# Teaching a Nanobody to Fit a Phosphatase Surface

## The target and its site

The target was a tyrosine-specific protein phosphatases domain-containing protein from Hyphomicrobiales, and the sequence shown may be only one domain of it. Enzymes of this family remove phosphate groups from tyrosine side chains. The binder was a nanobody, a single antibody domain that meets its target mainly through three loops, CDR1, CDR2 and CDR3.

Nothing here was measured in a laboratory: the structures and the effects of every mutation came from a structure prediction model.

Target sequence: MATQFNFPRPSMSLVVDDLPPFGVKLYVGDANAASDREMLESNDIAIVVNCAVNLDIDYAAGVGASEIASPHGPVRNYKLGLIDDAGNPDTMLLAGYYLLDGALHQQLPDRYTYPHRRRGNVLLHCRGGRSRSVILAALYIHIQLPDRFPTLDSAIGHLRVTRELHPDEWMETPKPMLIEAARYAAAWIQRIESDKHPAPQAVSSSR

Starting nanobody sequence: QVQLQESGGGLVQAGGSLRLSCAASGNTFSINWMGWYRQAPGKEREFVAAIFSTGKIFYADSVKGRFTISRDNAKNTVYLQMNSLKPEDTAVYYCASDDLSYWGQGTQVTVSS

Here is the predicted structure of the unmutated complex.
Amino acid sequence: MATQFNFPRPSMSLVVDDLPPFGVKLYVGDANAASDREMLESNDIAIVVNCAVNLDIDYAAGVGASEIASPHGPVRNYKLGLIDDAGNPDTMLLAGYYLLDGALHQQLPDRYTYPHRRRGNVLLHCRGGRSRSVILAALYIHIQLPDRFPTLDSAIGHLRVTRELHPDEWMETPKPMLIEAARYAAAWIQRIESDKHPAPQAVSSSR
Amino acid sequence: QVQLQESGGGLVQAGGSLRLSCAASGNTFSINWMGWYRQAPGKEREFVAAIFSTGKIFYADSVKGRFTISRDNAKNTVYLQMNSLKPEDTAVYYCASDDLSYWGQGTQVTVSS
Repeated sequence: MATQFNFPRPSMSLVVDDLPPFGVKLYVGDANAASDREMLESNDIAIVVNCAVNLDIDYAAGVGASEIASPHGPVRNYKLGLIDDAGNPDTMLLAGYYLLDGALHQQLPDRYTYPHRRRGNVLLHCRGGRSRSVILAALYIHIQLPDRFPTLDSAIGHLRVTRELHPDEWMETPKPMLIEAARYAAAWIQRIESDKHPAPQAVSSSR
Repeated sequence: QVQLQESGGGLVQAGGSLRLSCAASGNTFSINWMGWYRQAPGKEREFVAAIFSTGKIFYADSVKGRFTISRDNAKNTVYLQMNSLKPEDTAVYYCASDDLSYWGQGTQVTVSS
């Protein structure tokens, strides 16, 4: 029987405070943080990415439930739905990267049926905030902030420090197969982005 | 890329002391933590101690009160002061940082009874 890890840590942690291109904050947290409406509001969370297949949080429930005045909850809720183990297709973290990037870049219409147009902060979460959400965050900041996080491993190290993950749990936080899936995703993202933004043409010496 | 160099291992009698050093070089700006793992013959590699860039320190239960991890930020060097050594502490000690998929040669610590 594997040892149960019950190490204390904050329910939500600030990962970076100036995420490009809009300068919003990126948080990683657990199910408690994601369910805490006051915590989400006090930290100006506008985007939530649920990285856990085995967790559902309904942000619209109970608010105007008997009325049709609010067709959506207080946050834009996106579900990636990862397994914290083997069984995710290799492309699922690649999809997660672009889901998060899309959520940051999309421009909502100014219409009643759409959430309020605001650039709030981002929460990535899973059940424990120690594996699935950690690896998506690490992948994203590695690609988006390469000067600060030149390798995926340095980004993972940053997440382990900011989430206060005890070293005894690191063999499961993030789980090795999720790390390998993120390496695969990083390689594809770099190729995709290179094809979209080819390196500047080398300038021949004129003479 | 960060390179880690361990030193300070050796043979010591039970109850004795040793001080291990780990110097980091290369692109050390992005180091988030440094620490020590050990592997005894026939056993899995196990965590010993770590120090985070925030100053937070962790110890394995088996070494608490006997070992002290510290860091000299100016030298990018981490030390492991090992006191009250026991034969059970005999192992190869590895310095570690962000990339746990790479392990160097380590430094042998042998505690004679």

Residues are numbered sequentially along each chain, not by an antibody scheme. The site lay between target residues Thr151 and Met171, where short helices and loops offered a mixed surface: acidic Asp153 and Glu164, basic Arg160, and greasy or aromatic Val161, Pro167 and Trp170.

In the starting model, binder Trp33 lay against target Trp170, and binder Phe52 and Phe58 covered target Val161, His166, Pro167 and Trp170. Binder Lys56 formed a salt bridge with target Glu164. Binder Asp99, however, sat close to target Asp153, and two negative charges repel. Each trial below changed the best design so far, called the incumbent.

## CDR1 and CDR3 near Trp170 and Asp153

Trial 1 combined two mutations in the starting design, phenylalanine 29 to serine in CDR1 and aspartate 99 to glutamine in CDR3. In this double variant, the binder's hold on the target was predicted to be weaker, so the starting design remained the incumbent. Phe29 had made no lasting contact with the target, while Asp99 had faced Asp153. Glutamine removes the like charge, which might have been expected to help, but the model gave no reliable placement for the variant. The contacts do not explain the result.

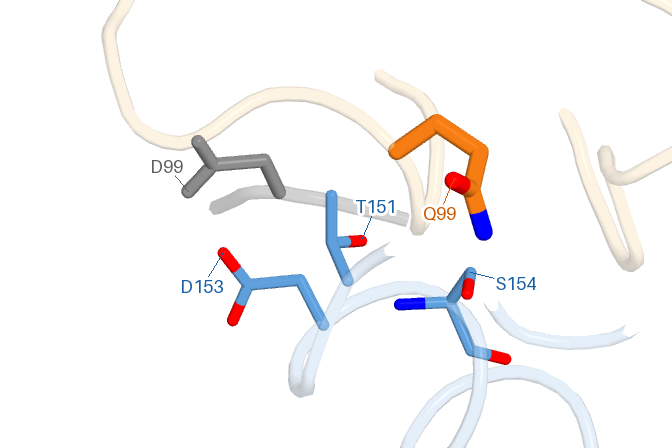
Phenylalanine 29 to serine with aspartate 99 to glutamine: the close-up shows position 99 near target Thr151, Asp153 and Ser154, with the old side chain gray, the new one orange and the target blue, the variant laid onto the earlier pose. Each close-up shows one of several predicted models, with close polar atoms joined by dashes; the text counts only contacts that most of the models share.

Trial 2 paired tryptophan 33 to alanine in CDR1 with aspartate 99 to glutamine. Binding after this pair was predicted to be far stronger, and the double mutant became the incumbent. Ala33 still touched target Trp170, and Gln99 rested against target Asp153 and Ser154. The binder also shifted: the Asn32 side chain gave up its hydrogen bond to the backbone of Ser154 and moved to Val161, Phe29 met Pro150, and the Tyr37 side chain hydrogen-bonded to the backbone of Pro167. Relief of the charge clash at Asp153 is a likely contributor, but the two mutations were not separated.

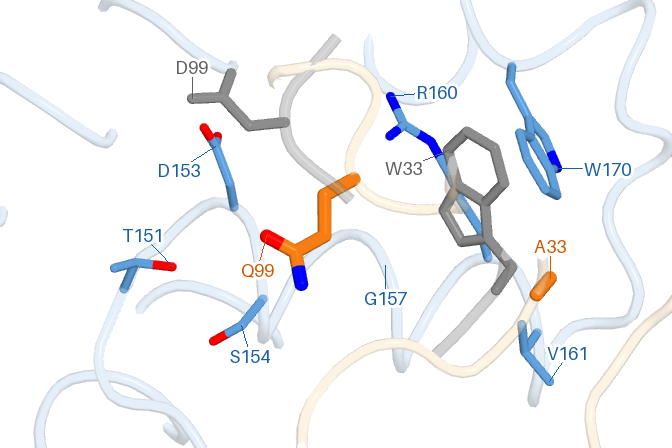
Tryptophan 33 to alanine with aspartate 99 to glutamine, shown beside target Asp153, Ser154, Val161 and Trp170.

Trial 3 made two mutations, alanine 33 to methionine and lysine 56 to glutamine, the latter in CDR2. Note: this pair was expected to weaken the complex with the target severely, and the incumbent stayed. Ala33 had touched target Trp170, and Lys56 had held target Glu164 through a salt bridge. Glutamine carries no charge and cannot replace that bridge, which may be part of the reason. The variant had no dependable modelled position, and the shares of the two mutations are unknown.

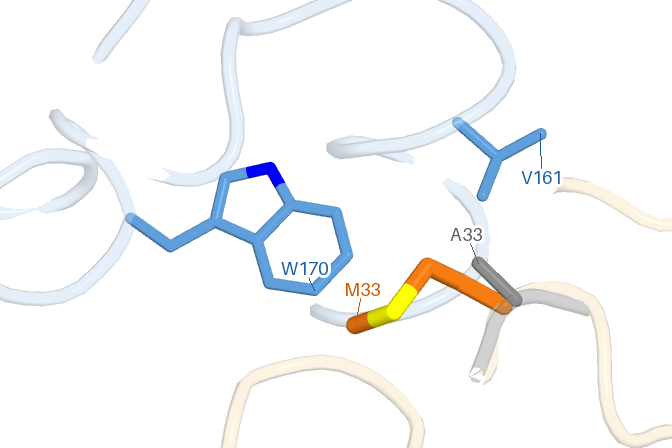
Alanine 33 to methionine, from the trial that also changed lysine 56 to glutamine, laid onto the earlier pose near target Val161 and Trp170.

## Position 58 and the start of CDR3

Trial 4 joined phenylalanine 58 to leucine in CDR2 with leucine 100 to phenylalanine in CDR3. Versus the incumbent, this variant was predicted to be much the weaker binder, and it was set aside. Phe58 had covered target His166 and Pro167, while Leu100 had nestled against Arg160, Trp170 and Met171. The swap took an aromatic ring from one place and added a bulkier one at the other. Either change could have upset the fit, and no trustworthy contacts remained to tell them apart.

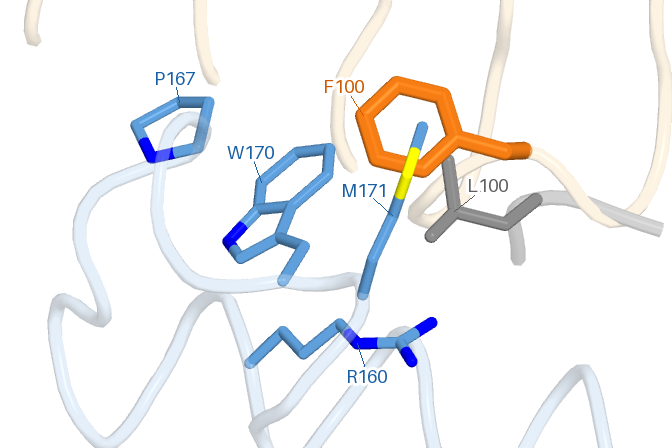
Leucine 100 to phenylalanine, from the trial that also changed phenylalanine 58 to leucine, laid onto the earlier pose beside target Arg160, Trp170 and Met171.

Trial 5 tested phenylalanine 58 to serine alone. The interface with the target after this mutation was plausibly far less stable, and the incumbent was kept. Phe58 had lain over target His166 and Pro167. Serine is small and polar, so the likely cost was the loss of that broad aromatic surface; the model could not settle the altered binder on the site.

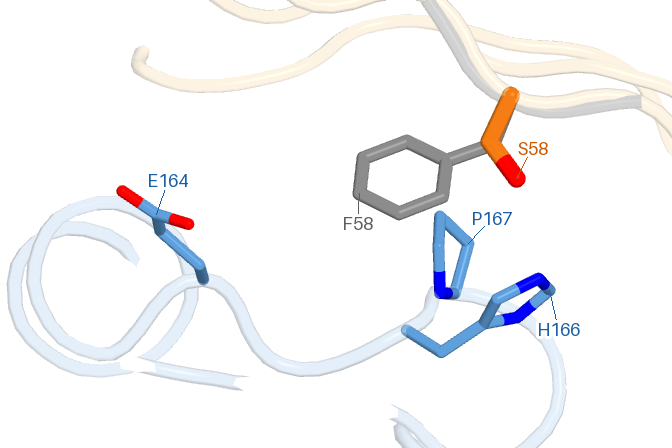
Phenylalanine 58 to serine, laid onto the earlier pose near target Glu164, His166 and Pro167.

Trial 6 combined phenylalanine 58 to tyrosine with aspartate 98 to serine in CDR3. In this variant, the binder's hold on the target was predicted to be weaker, and the incumbent stood. Tyr58 kept the contacts with target His166 and Pro167. Ser98 kept the backbone hydrogen bond to Arg160 and touched Trp170, but lost contact with Gly157 and Val161. Binder Trp103 also lost Met171. Serine's smaller size may account for the thinner contact at position 98, though the trial did not isolate it.

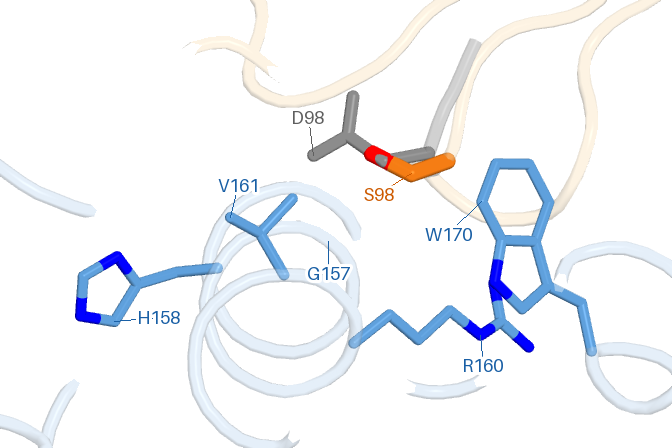
Aspartate 98 to serine, from the trial that also changed phenylalanine 58 to tyrosine, near target Gly157, Arg160, Val161 and Trp170.

Trial 7 changed aspartate 98 to isoleucine, with no partner. Binding after this mutation was predicted to be far weaker, so the incumbent did not change. Asp98 had touched target Gly157, Val161 and Trp170, and its backbone had hydrogen-bonded to Arg160. Isoleucine is greasy and uncharged; losing a negative charge near basic Arg160 is one possible reason. No firm arrangement emerged from which to read new contacts.

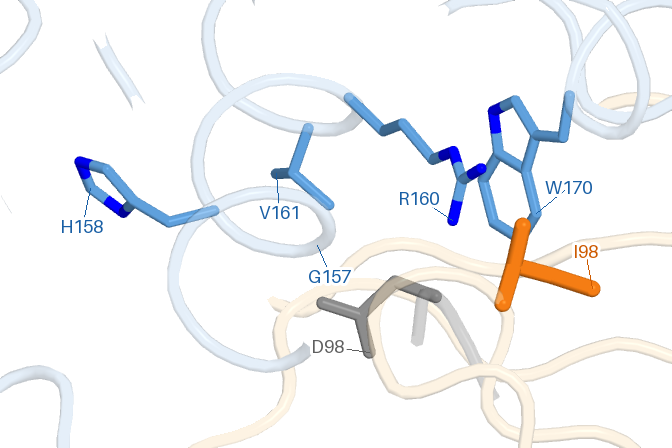
Aspartate 98 to isoleucine, laid onto the earlier pose near target Gly157, Arg160, Val161 and Trp170.

Trial 8 returned to CDR2 with phenylalanine 58 to threonine. Note: this mutation was expected to weaken the complex with the target greatly, and it was not carried forward. The contacts at stake were again those of Phe58 with target His166 and Pro167. Threonine, like serine, is small and has no ring to cover them, a plausible cause of the loss. The predicted placement was too uncertain to show any substitute contact.

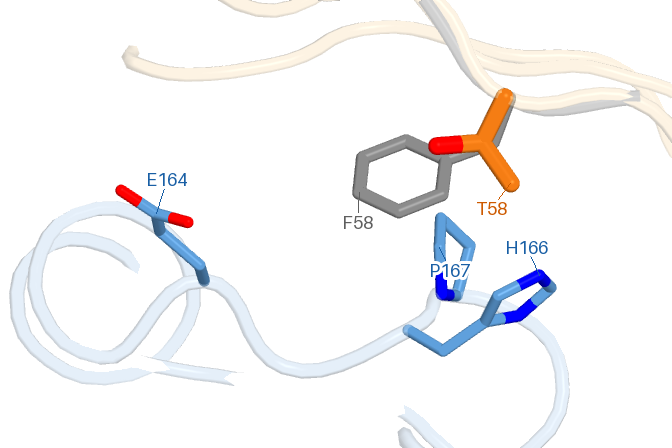
Phenylalanine 58 to threonine, laid onto the earlier pose near target Glu164, His166 and Pro167.

Trial 9 changed two neighbors in CDR3, aspartate 98 to methionine and glutamine 99 to asparagine. Versus the incumbent, this variant was predicted to be by far the weaker binder, and the incumbent remained. Asp98 had its contacts around target Arg160 and Trp170, and Gln99 had lain against Asp153 and Ser154. Methionine again removed the charge at position 98, while asparagine is shorter than glutamine. Either could matter, but the binding position was lost and the trial cannot divide the blame.

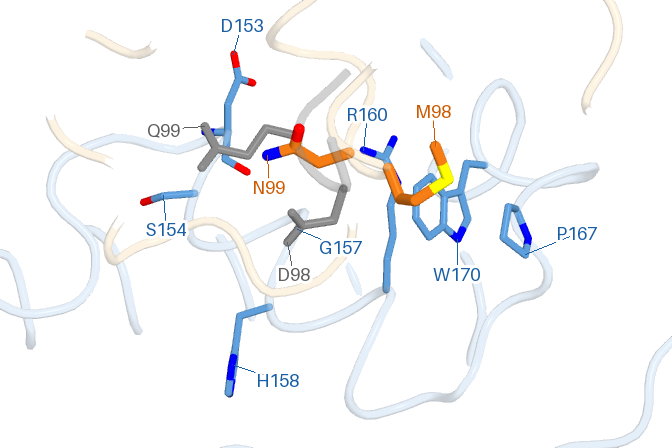
Aspartate 98 to methionine with glutamine 99 to asparagine, laid onto the earlier pose near target Asp153, Ser154, Arg160 and Trp170.

## CDR2 over Pro167 and Val161

Trial 10 paired alanine 50 to proline with serine 53 to threonine. The interface with the target after these mutations was plausibly far less stable, and the incumbent held its place. Ala50 had touched target Pro167, whereas Ser53 had no steady contact. Proline restricts the backbone, so it may have disturbed the loop, but the partner mutation leaves this open. The model offered no secure pose for comparison.

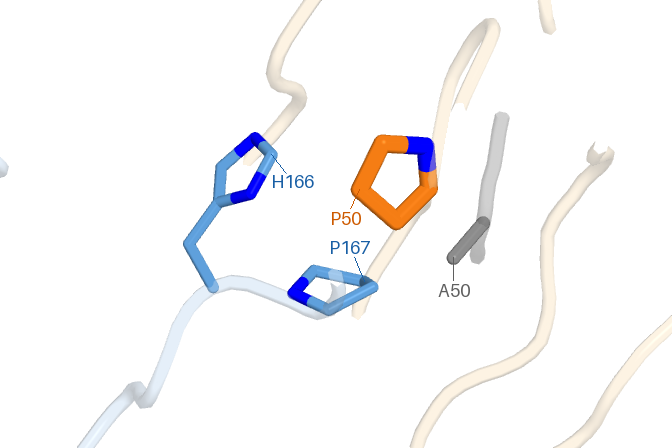
Alanine 50 to proline, from the trial that also changed serine 53 to threonine, near target His166 and Pro167.

Trial 11 joined phenylalanine 52 to tyrosine with glutamine 99 to aspartate. In this variant, the binder's hold on the target was predicted to be far weaker, and the incumbent was retained. Phe52 had filled the space against target Val161, Pro167 and Trp170, and Gln99 had met Asp153 and Ser154. Aspartate restored a negative charge near Asp153, a plausible source of repulsion. Tyrosine also added a polar group at position 52, and the two effects were not separated.

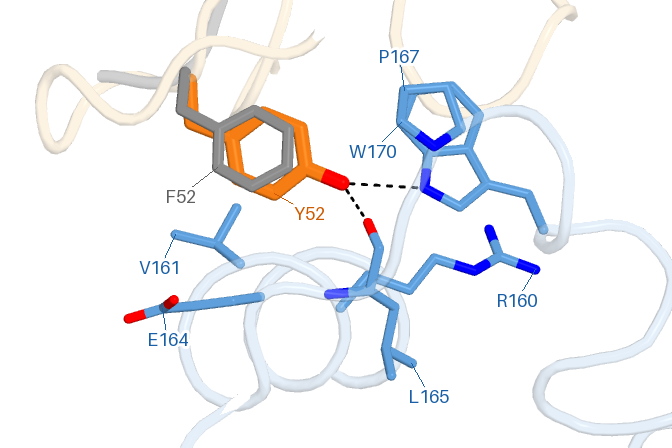
Phenylalanine 52 to tyrosine, from the trial that also changed glutamine 99 to aspartate, near target Val161, Pro167 and Trp170.

Trial 12 combined phenylalanine 29 to serine with phenylalanine 58 to tyrosine. Binding after this pair was predicted to be stronger, and the variant became the incumbent. Ser29 gave up the contact that Phe29 had made with target Pro150, while Tyr58 covered His166 and Pro167 just as Phe58 had. The listed contacts therefore show a loss and no gain, and do not explain the improvement. Neither mutation can be credited alone.

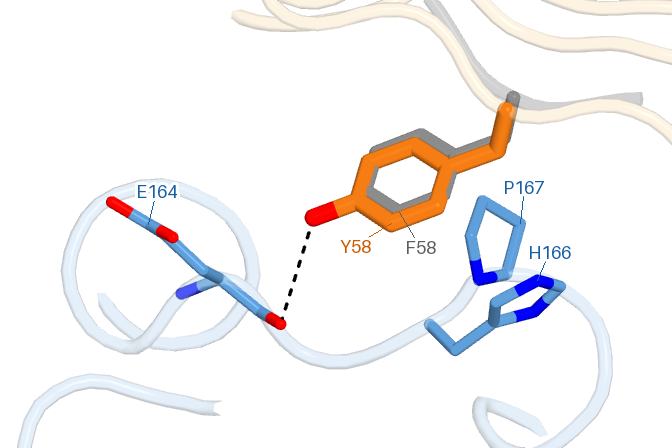
Phenylalanine 58 to tyrosine, from the trial that also changed phenylalanine 29 to serine, near target Glu164, His166 and Pro167.

## The surface around Trp170

Trial 13 changed alanine 33 to leucine alone. Note: this mutation was expected to weaken the complex with the target severely, so the incumbent stayed. Ala33 had made a small contact with target Trp170. Leucine is also nonpolar, so its extra bulk is the likelier problem in this pose. The starting design did carry a larger tryptophan here, but in a differently arranged and weaker predicted complex.

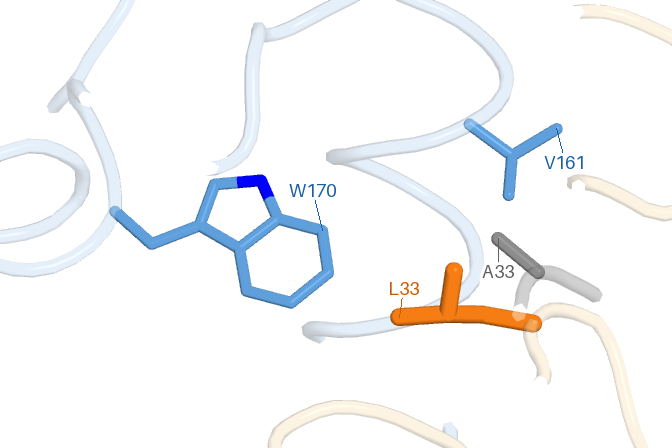
Alanine 33 to leucine, near target Val161 and Trp170.

Trial 14 placed two charged residues at once, phenylalanine 52 to glutamate and leucine 100 to arginine. Versus the incumbent, this variant was predicted to be much the weaker binder, and it was dropped. Phe52 had rested on target Val161, Pro167 and Trp170, and Leu100 on Arg160, Trp170 and Met171. Charged groups are poorly suited to greasy surroundings, and arginine would also bring positive charge near Arg160. The separate effects remain unknown, as the complex could not be modelled with confidence.

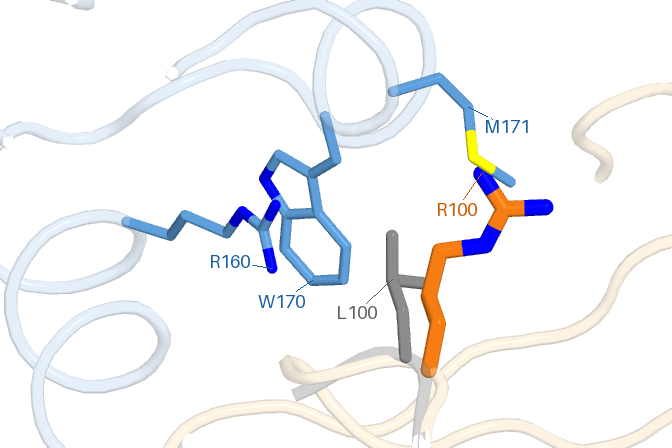
Leucine 100 to arginine, from the trial that also changed phenylalanine 52 to glutamate, laid onto the earlier pose near target Arg160, Trp170 and Met171.

Trial 15 tested phenylalanine 52 to aspartate alone. The interface with the target after this mutation was plausibly far less stable, and the incumbent was unchanged. Here the new contacts could be read: Asp52 still touched target Val161 but had lost Pro167 and Trp170. A small, charged side chain in place of a large greasy ring is a reasonable explanation.

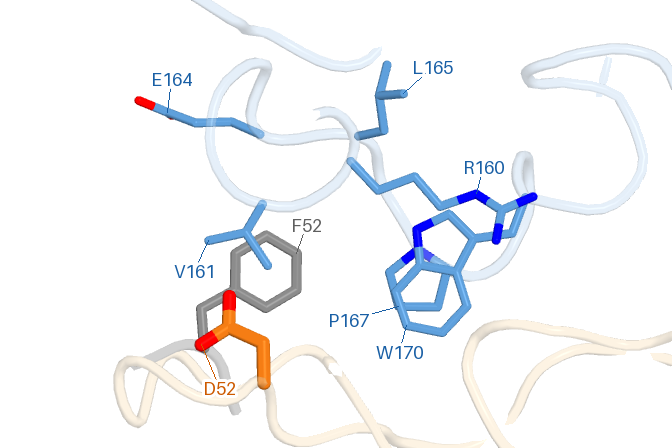
Phenylalanine 52 to aspartate, near target Val161, Pro167 and Trp170.

## CDR3 beside Arg160 and Asp153

Trial 16 combined tyrosine 58 to phenylalanine with leucine 100 to threonine. In this variant, the binder's hold on the target was predicted to be far weaker, and the incumbent remained. Tyr58 had covered target His166 and Pro167, and Leu100 had touched Arg160, Trp170 and Met171. Phenylalanine had served at position 58 in an earlier incumbent, so the more polar threonine is the likelier culprit, though this was not tested alone.

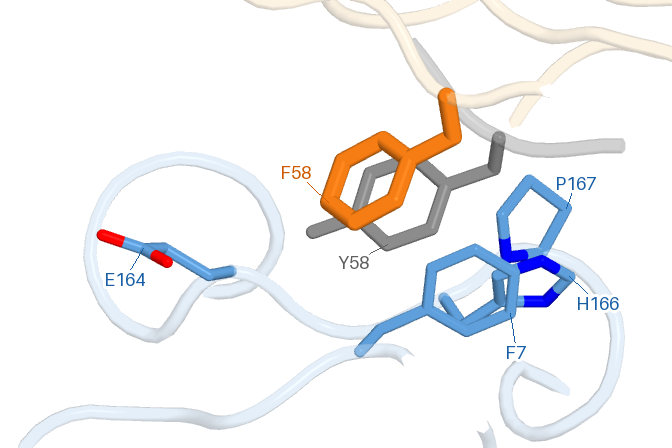
Tyrosine 58 to phenylalanine, from the trial that also changed leucine 100 to threonine, near target Glu164, His166 and Pro167.

Trial 17 changed two adjacent residues, leucine 100 to asparagine and serine 101 to arginine. Binding after this pair was predicted to be far weaker, and neither mutation was kept. Leu100 had held its nonpolar contacts with target Trp170 and Met171, and Ser101 had hydrogen-bonded to Asp153. Asparagine is polar and would suit that greasy contact poorly. Arginine might have attracted Asp153, but no reliable pose showed such a pairing.

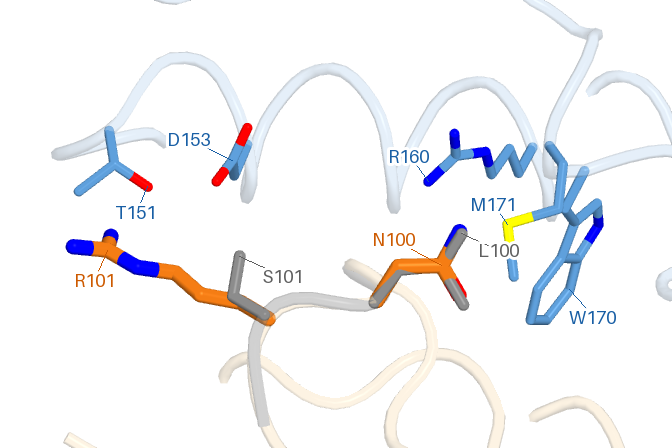
Leucine 100 to asparagine with serine 101 to arginine, laid onto the earlier pose near target Asp153, Arg160, Trp170 and Met171.

## CDR1 at position 32

Trial 18 changed asparagine 32 to glutamate alone. Note: this mutation was expected to strengthen the complex with the target, and the variant became the incumbent. Asn32 had touched only target Val161. Glu32 kept that contact, lay against His158 and formed a hydrogen bond with it. Glutamate's longer, negatively charged side chain plausibly suits a histidine partner better than asparagine did.

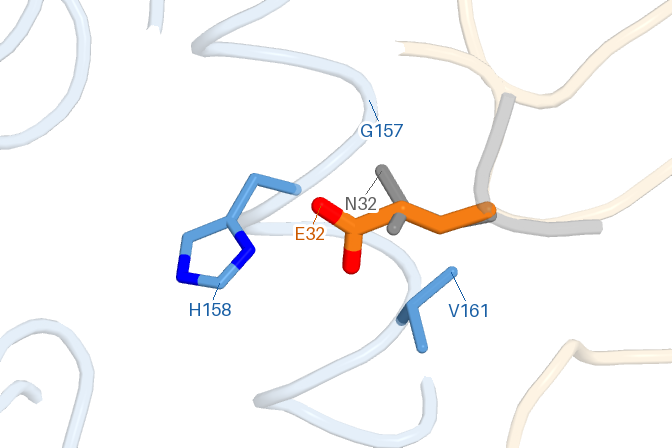
Asparagine 32 to glutamate, near target Gly157, His158 and Val161.

## The finished interface

The variant from trial 18 was the best design overall, predicted to bind far more strongly than the starting nanobody. It differed from the start at positions 29, 32, 33, 58 and 99.

Final nanobody sequence: QVQLQESGGGLVQAGGSLRLSCAASGNTSSIEAMGWYRQAPGKEREFVAAIFSTGKIYYADSVKGRFTISRDNAKNTVYLQMNSLKPEDTAVYYCASDQLSYWGQGTQVTVSS

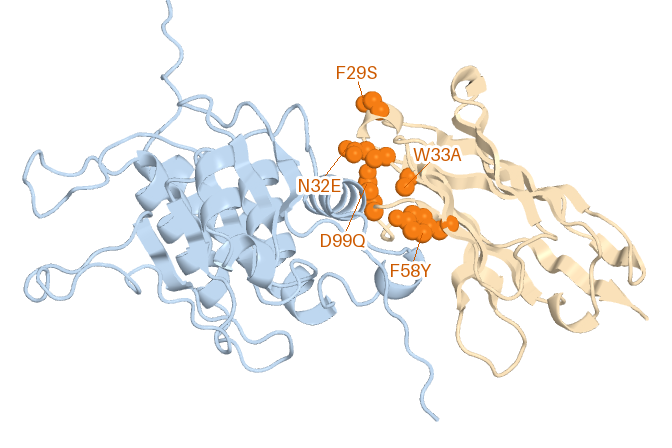
The whole final complex, with the target pale blue, the binder pale orange and the side chains that differ from the start shown as orange spheres.

## What this target wants from a binder

The predictions favor a greasy, aromatic center in CDR2. Binder position 52 should carry phenylalanine against target Val161, Pro167 and Trp170: aspartate alone was very costly, while glutamate and tyrosine failed only in company with other mutations. Position 58 needs an aromatic ring over His166 and Pro167. Serine and threonine each failed alone; tyrosine and phenylalanine both appeared in successful designs, and their order is unsettled. Ala50 and Lys56 are worth keeping, the latter for its salt bridge with Glu164, although each was tested only alongside another mutation.

In CDR1, position 33 favors a small residue beside Trp170, since leucine alone was very costly to the improved design. Position 32 favors glutamate, which can reach His158.

In CDR3, aspartate is favored at position 98: isoleucine alone was far worse, and serine and methionine did poorly in pairs. At position 99, uncharged glutamine appears better than aspartate facing Asp153, though it was never tested by itself. Leucine at position 100 suits the surface of Arg160, Trp170 and Met171. Phenylalanine, arginine, threonine and asparagine all accompanied large losses there, always with a second mutation. Ser101 is best left to its hydrogen bond with Asp153, with the same caution.

What to avoid, then, is negative charge next to Asp153, charge in the greasy patch under position 52, small polar residues at position 58, and added bulk at position 33. These are computed preferences, and only experiments could show whether the final nanobody binds.